The target is Elongin-B from Protostomia.

Target sequence: MDVFMMIRRKKTTIFTDAKETTPVYELKKMIEGILKVPPRDQRLYNKDNMLMDDDKTLQDCGITVVTAKAQCPAQLGLAVRENGDFESLELTPYSLPPDLPDVMKNQDTANGQDQLA

Starting binder, a nanobody numbered sequentially along its chain: QVQLVESGGGLVQAGGSLRLSCAASRRTDSIYAMAWFRQAPGKEREFVAKIWLPGDYTTYGDSVKGRFTISRDKGKNTVYLQMDSLKPEDTAVYYCAATDNLIFPSRPEYWSYWGQGTQVTVSS

A model of the two together, with the target as the first chain:
Amino acid sequence: MDVFMMIRRKKTTIFTDAKETTPVYELKKMIEGILKVPPRDQRLYNKDNMLMDDDKTLQDCGITVVTAKAQCPAQLGLAVRENGDFESLELTPYSLPPDLPDVMKNQDTANGQDQLA
Amino acid sequence: QVQLVESGGGLVQAGGSLRLSCAASRRTDSIYAMAWFRQAPGKEREFVAKIWLPGDYTTYGDSVKGRFTISRDKGKNTVYLQMDSLKPEDTAVYYCAATDNLIFPSRPEYWSYWGQGTQVTVSS
């Protein structure tokens, strides 16, 4: 029932979960609480830079319990409007990921069962 | 360093109500989110509710949605859990948890600070 997401903007990374049926607008309300940017000034992108419409669910955007697991969360990009214009999707291109690799390495830890050879 | 102190647990009849409180001590950084989890004997710790403090964004576990309400005292690091329409299956130790980062999924292993827990017992 829960889908896991990494939402990235510049150096900011948010990691949390939601239901498949959560509307994109509701996710923007969460982001508003964190970044103090109203939903109308947010654009969310799934992989392949597909814009996620406010009235669609996460499931409608291809984010499902099968594809968006805690150890392999959906990767979402966030662009915000500043000074009248939306910024481009400029994710931190090669800065070290802040916490997620350590969290995934330390969490559930089942990944090693298939990999050890 | 964050210290969490729960209060308000006790014995209550089925169909009754109870209000839990969790006060967070001051720390070096601000707390961003607080949550309630519960653990019944022999079971894993279960997510109950969480609140993102800067914007009061709330979510609930499926088993309590519509019956429980998480809220906070604006200007203090205190959260409340109003529990209505209580059932015997709500019997558990209820734990307050907190995080000071942007990692706050509804699973216990992602939360950094924990209280000692308060017992809630719902009798028939």

All structures and effects described here come from a computational model and remain unverified by experiment.

## Position 105

Q: Is P105R predicted to be tolerated without loss of affinity?

A: No, much of the predicted affinity is lost. The binder's Pro105, in CDR3, rests against the target's strand residues Phe4, Phe15 and Thr16. With arginine, the model cannot place the binder reliably. A long, charged side chain probably suits this largely aromatic patch poorly. The starting design remains the incumbent.

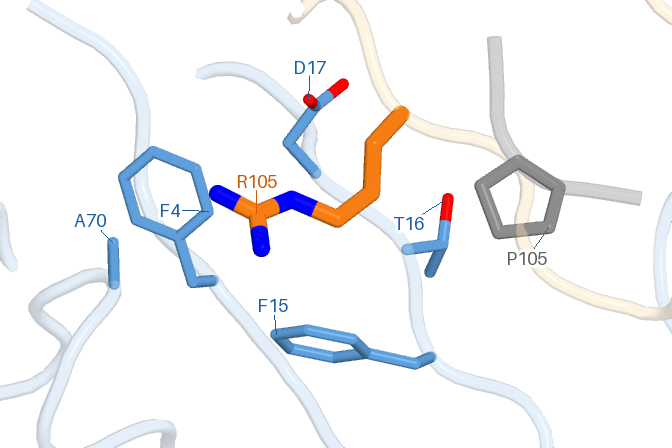
P105R near the target's Phe4, Phe15 and Thr16, with the old side chain gray, the new one orange and target residues blue. The close-ups each come from a single predicted structure, whose polar contacts are dashed; some don't hold up in repeat predictions, and the text doesn't count them.

## Positions 54, 104, 106 and 107

Q: Does P54N+F104L+S106N+R107W impair modelled binding?

A: Yes, modelled binding is severely impaired. In the incumbent, CDR2's Pro54 touches the target's Gly33. In CDR3, Phe104 lies against target Ile14, Thr16, Met30 and Ile34, Ser106 hydrogen-bonds to target Asp17, and Arg107 leans on target Phe4. No dependable arrangement emerges for the mutant, so it is discarded without revealing which substitution is responsible.

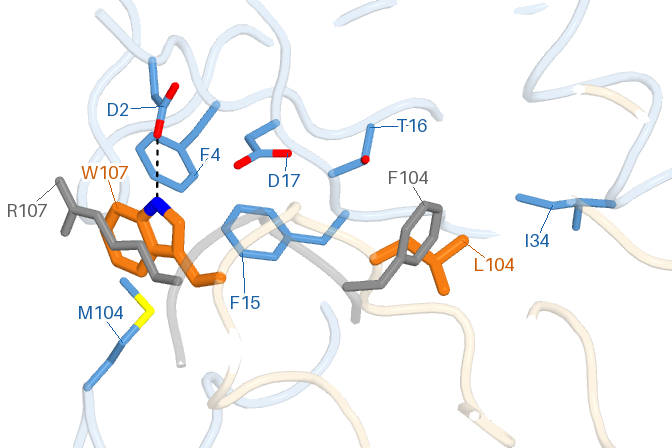
F104L and R107W near the target's Phe4, Phe15, Asp17 and Ile34.

## Positions 52, 57, 102 and 107

Q: Does W52F+Y57L+L102Q+R107N render the binder less effective in the model?

A: Yes, it is predicted to bind less effectively. As the binder shifts, CDR2's Phe52 adds the target's Met30 and Gly33 to the Ile34 contact that tryptophan makes, while Leu57 trades target Glu26 for Met30. CDR3's Gln102 keeps leucine's contacts with target Ile14, Phe15 and Ile34, but Asn107 only grazes target Phe4 and Ala70. Looser cover of Phe4 may contribute, though no substitution is isolated. The incumbent stays.

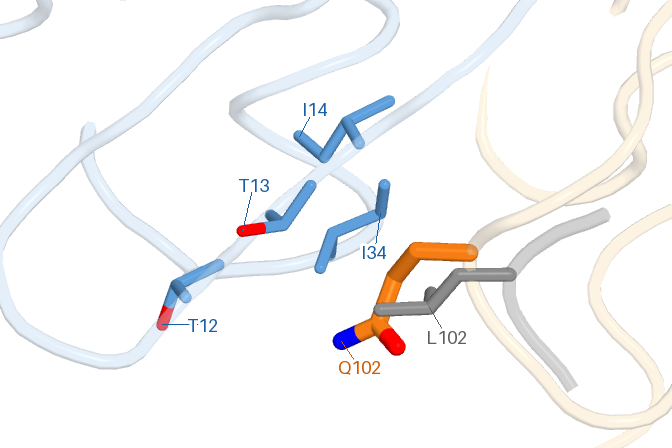
L102Q beside the target's Thr13, Ile14 and Ile34.

## Position 104

Q: Is F104Y tolerated without loss of predicted affinity?

A: No, predicted affinity falls. The binder's Tyr104 retains the backbone hydrogen bond to the target's Phe15 but loses phenylalanine's packing against Ile14, Thr16, Met30 and Ile34. The binder moves, and its Lys50 loses a hydrogen bond to target Thr16. In this setting, the added hydroxyl seems to unseat the ring from a mostly nonpolar site. The mutant is dropped.

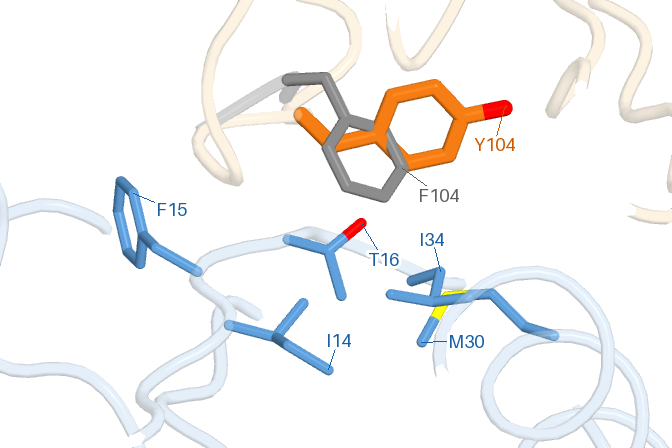
F104Y among the target's Ile14, Thr16, Met30 and Ile34.

## Position 103

Q: Is I103L expected to impair binding?

A: Yes, computed binding is impaired. Both isoleucine and leucine at this CDR3 position touch the target's Phe15, so the contacts do not explain the loss, although the binder shifts. Isoleucine's branching close to the backbone may favor an extended chain here. Ile103 is retained.

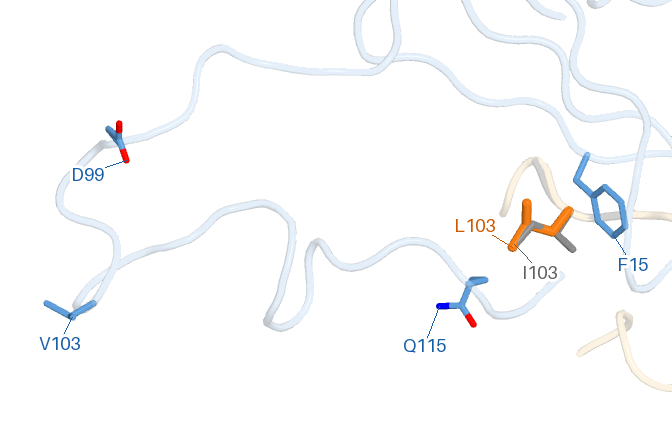
I103L near the target's Phe15 and Val103.

## Position 103 again

Q: Does I103P make the binder less effective at binding, as modelled?

A: Yes, far less effective in the model, which finds no convincing complex. The binder's Ile103 contacts the target's Phe15 and sits between residues 102 and 104, whose backbones hydrogen-bond to that same phenylalanine. Proline restricts the backbone and lacks an amide hydrogen, so it plausibly distorts this pairing. The incumbent is unchanged.

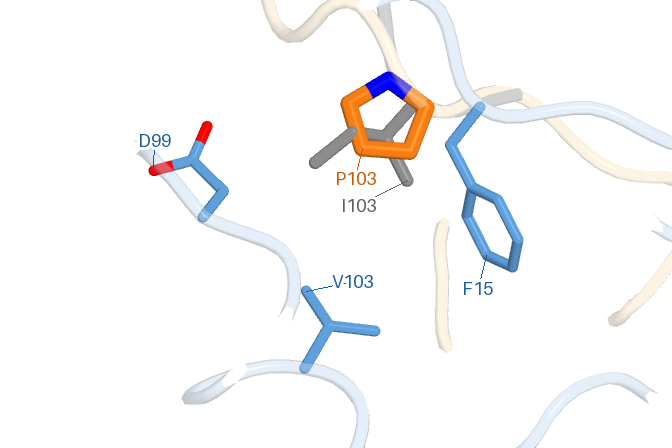
I103P laid onto the earlier design's pose, near the target's Phe15 and Val103.

## Positions 101, 104, 107 and 110

Q: Is N101K+F104Y+R107L+Y110F predicted to be tolerated without loss of affinity?

A: Yes, and predicted affinity even improves greatly, making this mutant the incumbent. All these substitutions lie in CDR3. Lys101, like asparagine, has no lasting target contact. Tyr104 keeps the backbone bond to target Phe15, adds one to Thr16, and packs only against Met30. Leu107 takes over arginine's contact with target Phe4, while Phe110 extends from target Phe15 to Val103 and Met104.

The binder also resettles. Its Tyr32 and Pro54 reach target Ile34, and Tyr57 reaches target Lys29, while Lys50 loses its bond to target Thr16 and Pro105 leaves target Phe4 and Phe15. Less polar side chains at 107 and 110 may suit those target rings, but credit belongs to the combination, especially since F104Y alone is unfavorable.

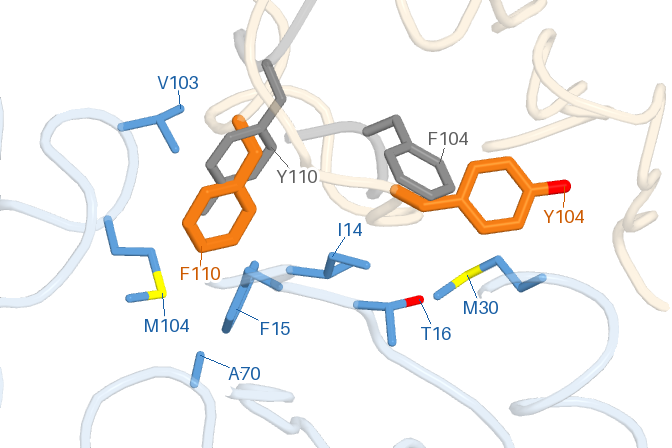
F104Y and Y110F near the target's Phe15, Met30, Val103 and Met104.

## Positions 52, 54, 55 and 111

Q: Does W52M+P54I+G55T+W111Y impair predicted binding?

A: Yes, predicted binding suffers badly, and the mutant has no reliable placement. The incumbent's Trp52 covers the target's Ile14, Met30 and Ile34 and hydrogen-bonds to the Met30 backbone. Its Pro54 meets target Gly33 and Ile34, Gly55 brushes Gly33, and CDR3's Trp111 makes no persistent contact. Replacing proline and glycine together could reshape CDR2, though the cause is unresolved. The substitutions are discarded.

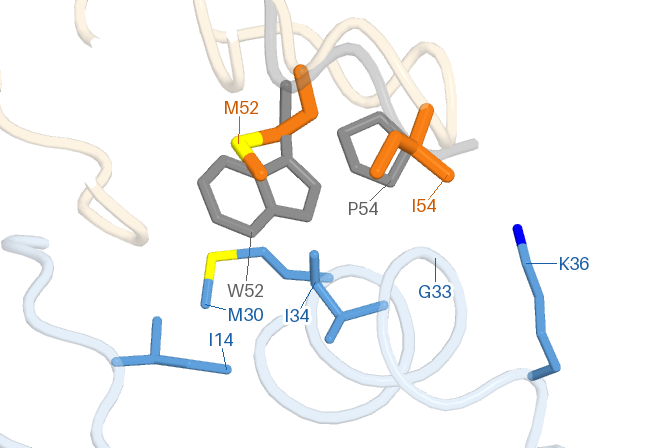
W52M and P54I laid onto the earlier design's pose, near the target's Met30, Gly33 and Ile34.

## Position 52

Q: Does W52L render the binder less effective in the model?

A: No, it is predicted to bind more effectively and becomes the incumbent. Of tryptophan's partners on the target, Leu52 keeps only Ile34, and the binder's Tyr32 and Pro54 withdraw from that helix. In exchange, Lys50 regains its bond to target Thr16, Tyr57 packs against target Glu26, and Tyr104 reaches target Ile14. The smaller side chain may let its neighbors settle more favorably.

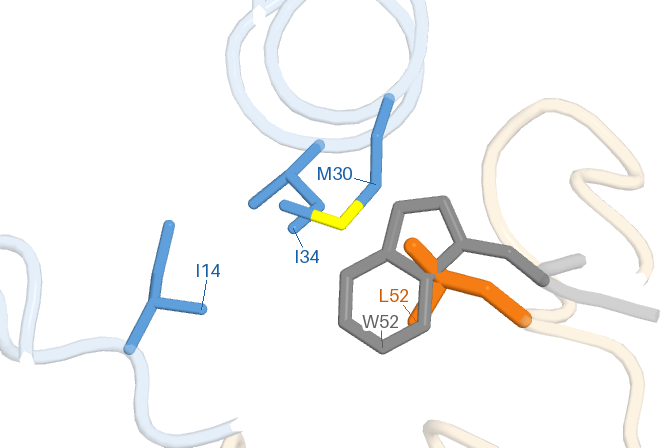
W52L facing the target's Ile14, Met30 and Ile34.

## Position 102

Q: Is L102Q tolerated without loss of computed affinity?

A: Yes, computed affinity is essentially unchanged. The binder's Gln102 loses the target's Ile34 but preserves the Ile14 contact and the backbone bond to Phe15. Elsewhere, Leu52 and Pro54 gain target contacts while Lys50, Tyr104 and Ser106 lose some. These changes may offset each other, and the backbone bond may matter more here than a nonpolar side chain. The incumbent keeps Leu102.

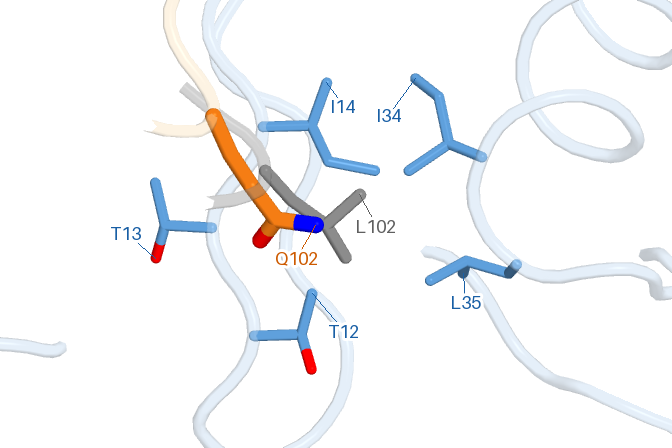
L102Q near the target's Thr13, Ile14 and Ile34.

## Position 104 again

Q: Is Y104H expected to impair binding?

A: Yes, modelled binding weakens. The binder's His104 keeps the backbone bond to the target's Phe15 and hydrogen-bonds to Thr16, but gives up tyrosine's packing against Ile14, Thr16 and Met30. Although binder Leu52 now reaches Met30, the smaller, more polar ring apparently fills the site less well. Tyr104 stays.

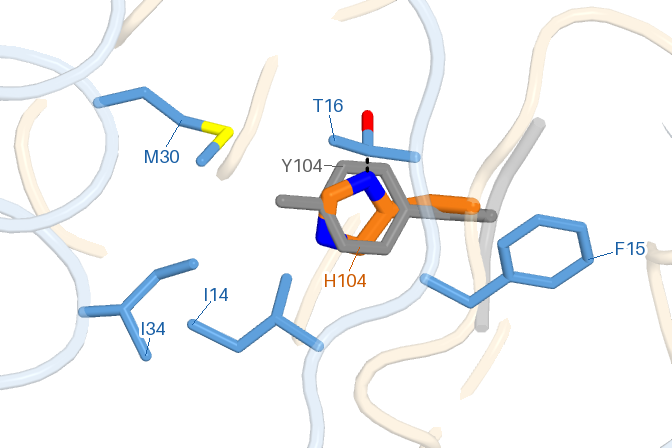
Y104H among the target's Ile14, Thr16 and Met30.

## Position 109

Q: Does E109I make the binder less effective at binding, as modelled?

A: No; it is predicted to be about equally effective. CDR3's Glu109 touches the target's Val103, and isoleucine adds target Pro101 as the binder shifts. The extra nonpolar contact brings no clear benefit, suggesting that this position contributes little. The incumbent keeps Glu109.

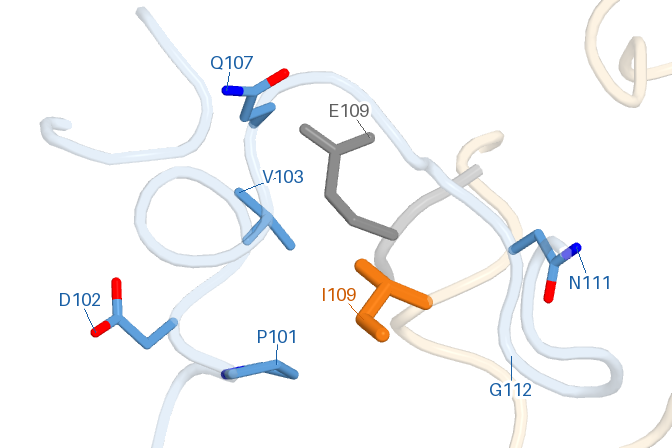
E109I near the target's Pro101 and Val103.

## Position 110

Q: Is F110V predicted to be tolerated without loss of affinity?

A: No, predicted affinity drops sharply. The binder's Phe110 lies against the target's Phe15, whereas valine touches only target Met104 in a shifted complex. Tyrosine here also reaches Phe15, so an aromatic ring probably supplies length and surface that valine lacks. Phe110 is retained.

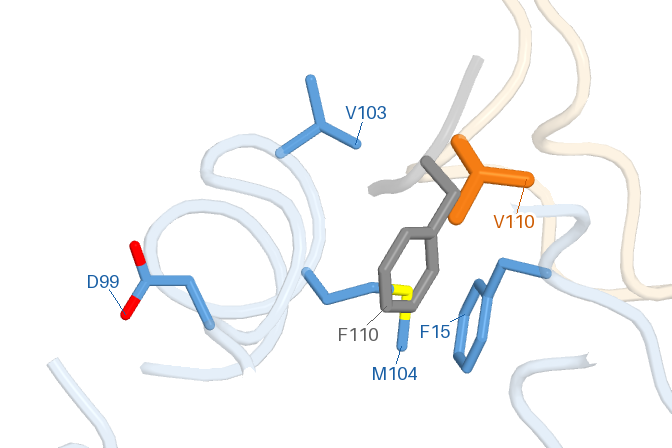
F110V near the target's Phe15, Val103 and Met104.

## Position 105 again

Q: Does P105V impair modelled binding?

A: No, it improves modelled binding, and the mutant becomes the incumbent. In the preceding design, Pro105 is back against the target's Phe4, Phe15 and Thr16; valine keeps these and adds Asp17. Binder Tyr104 gains backbone bonds to target Thr16 and Asp17 while losing its packing against Ile14 and Thr16. Leu52 gains target Met30, and Lys50 loses its bond to target Thr16. Valine is compact and nonpolar, unlike arginine, and more strand-friendly than proline, which may help CDR3 pair with the target's strand.

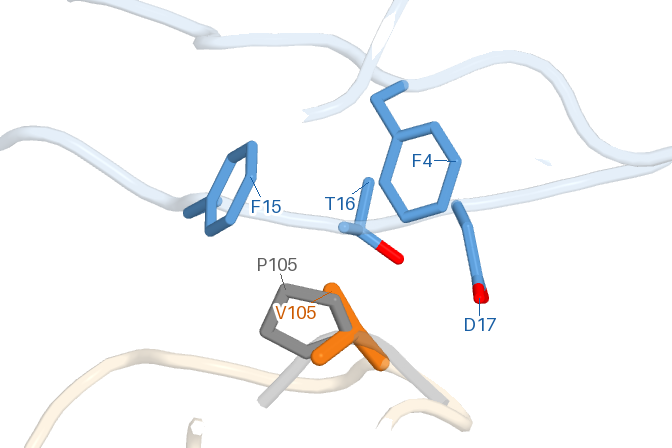
P105V beside the target's Phe4, Phe15, Thr16 and Asp17.

## Position 104 revisited

Q: Does Y104F render the binder less effective in the model?

A: Yes, it is predicted to bind less effectively. The binder's Phe104 packs against the target's Ile14, Thr16 and Ile34 instead of Met30, and keeps the backbone bond to Phe15 but not those to Thr16 and Asp17. Binder Tyr57 also leaves target Lys29, and Val105 leaves target Asp17. Since phenylalanine is favored in the starting design, the preferred ring evidently depends on its surroundings. Tyr104 stays.

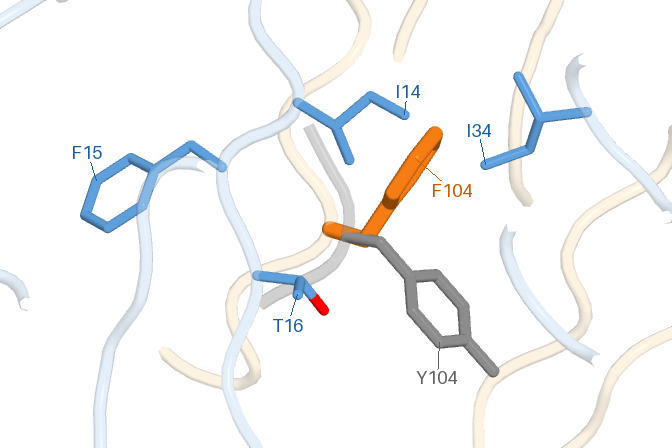
Y104F near the target's Ile14, Thr16 and Ile34, with the old binder laid onto the new pose.

## Positions 50, 52, 57 and 102

Q: Is K50P+L52V+Y57I+L102P tolerated without loss of predicted affinity?

A: No, predicted affinity falls steeply, and the binder docks differently. Pro50 forfeits lysine's salt bridge to the target's Asp17, and Pro102 loses target Ile14, Ile34 and the backbone bond to Phe15. Val52 leaves target Met30 and Ile34 for Phe15. Ile57 abandons tyrosine's hydrogen bond to target Glu26 and its packing along that helix, landing by Phe15 and Ala70. Several anchors vanish together, so none can be singled out. The incumbent stands.

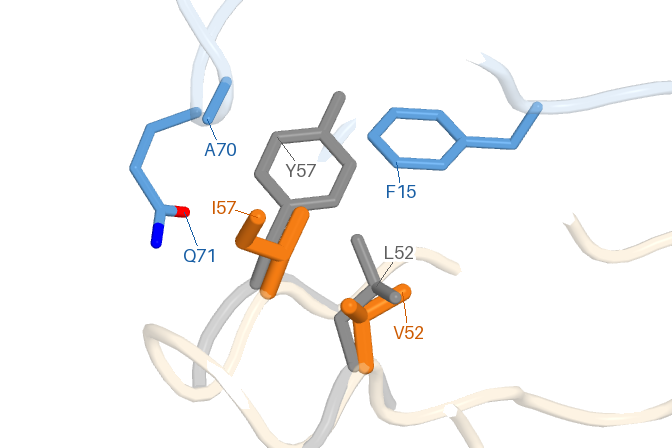
Y57I and L52V near the target's Phe15 and Ala70, with the old binder laid onto the new pose.

## What the predictions favor

The best design carries W52L+N101K+F104Y+P105V+R107L+Y110F. Its interface is modelled with confidence, and it is predicted to bind far better than the starting nanobody.

Final sequence: QVQLVESGGGLVQAGGSLRLSCAASRRTDSIYAMAWFRQAPGKEREFVAKILLPGDYTTYGDSVKGRFTISRDKGKNTVYLQMDSLKPEDTAVYYCAATDKLIYVSLPEFWSYWGQGTQVTVSS

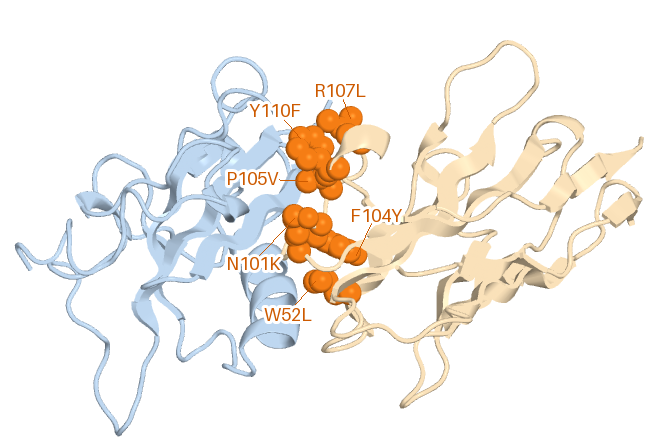
The whole final complex, with the target pale blue, the binder pale orange and side chains that differ from the start as orange spheres.

The predictions favor a CDR3 whose backbone, at binder positions 102 and 104, pairs with the target's strand from Phe15 to Asp17. Around target Phe4 and Phe15 they favor nonpolar side chains: isoleucine at 103, compact valine at 105 and an aromatic ring at 110. Leucine at 107 fits too, though it is never tested alone. Binder positions 102 and 109 are more forgiving, accepting glutamine and isoleucine respectively.

Against the target's helix, the model prefers leucine to tryptophan at binder position 52, and tyrosine at 104 once the other CDR3 substitutions are present. The best design also retains Tyr57 against target Glu26, Ser106 hydrogen-bonded to target Asp17, and salt bridges from Lys50 to target Asp17 and from framework Asp62 to target Lys19.

The predictions argue against proline or leucine at 103, histidine at 104, arginine at 105 and valine at 110, and against replacing several anchoring residues in ways that disturb the strand pairing.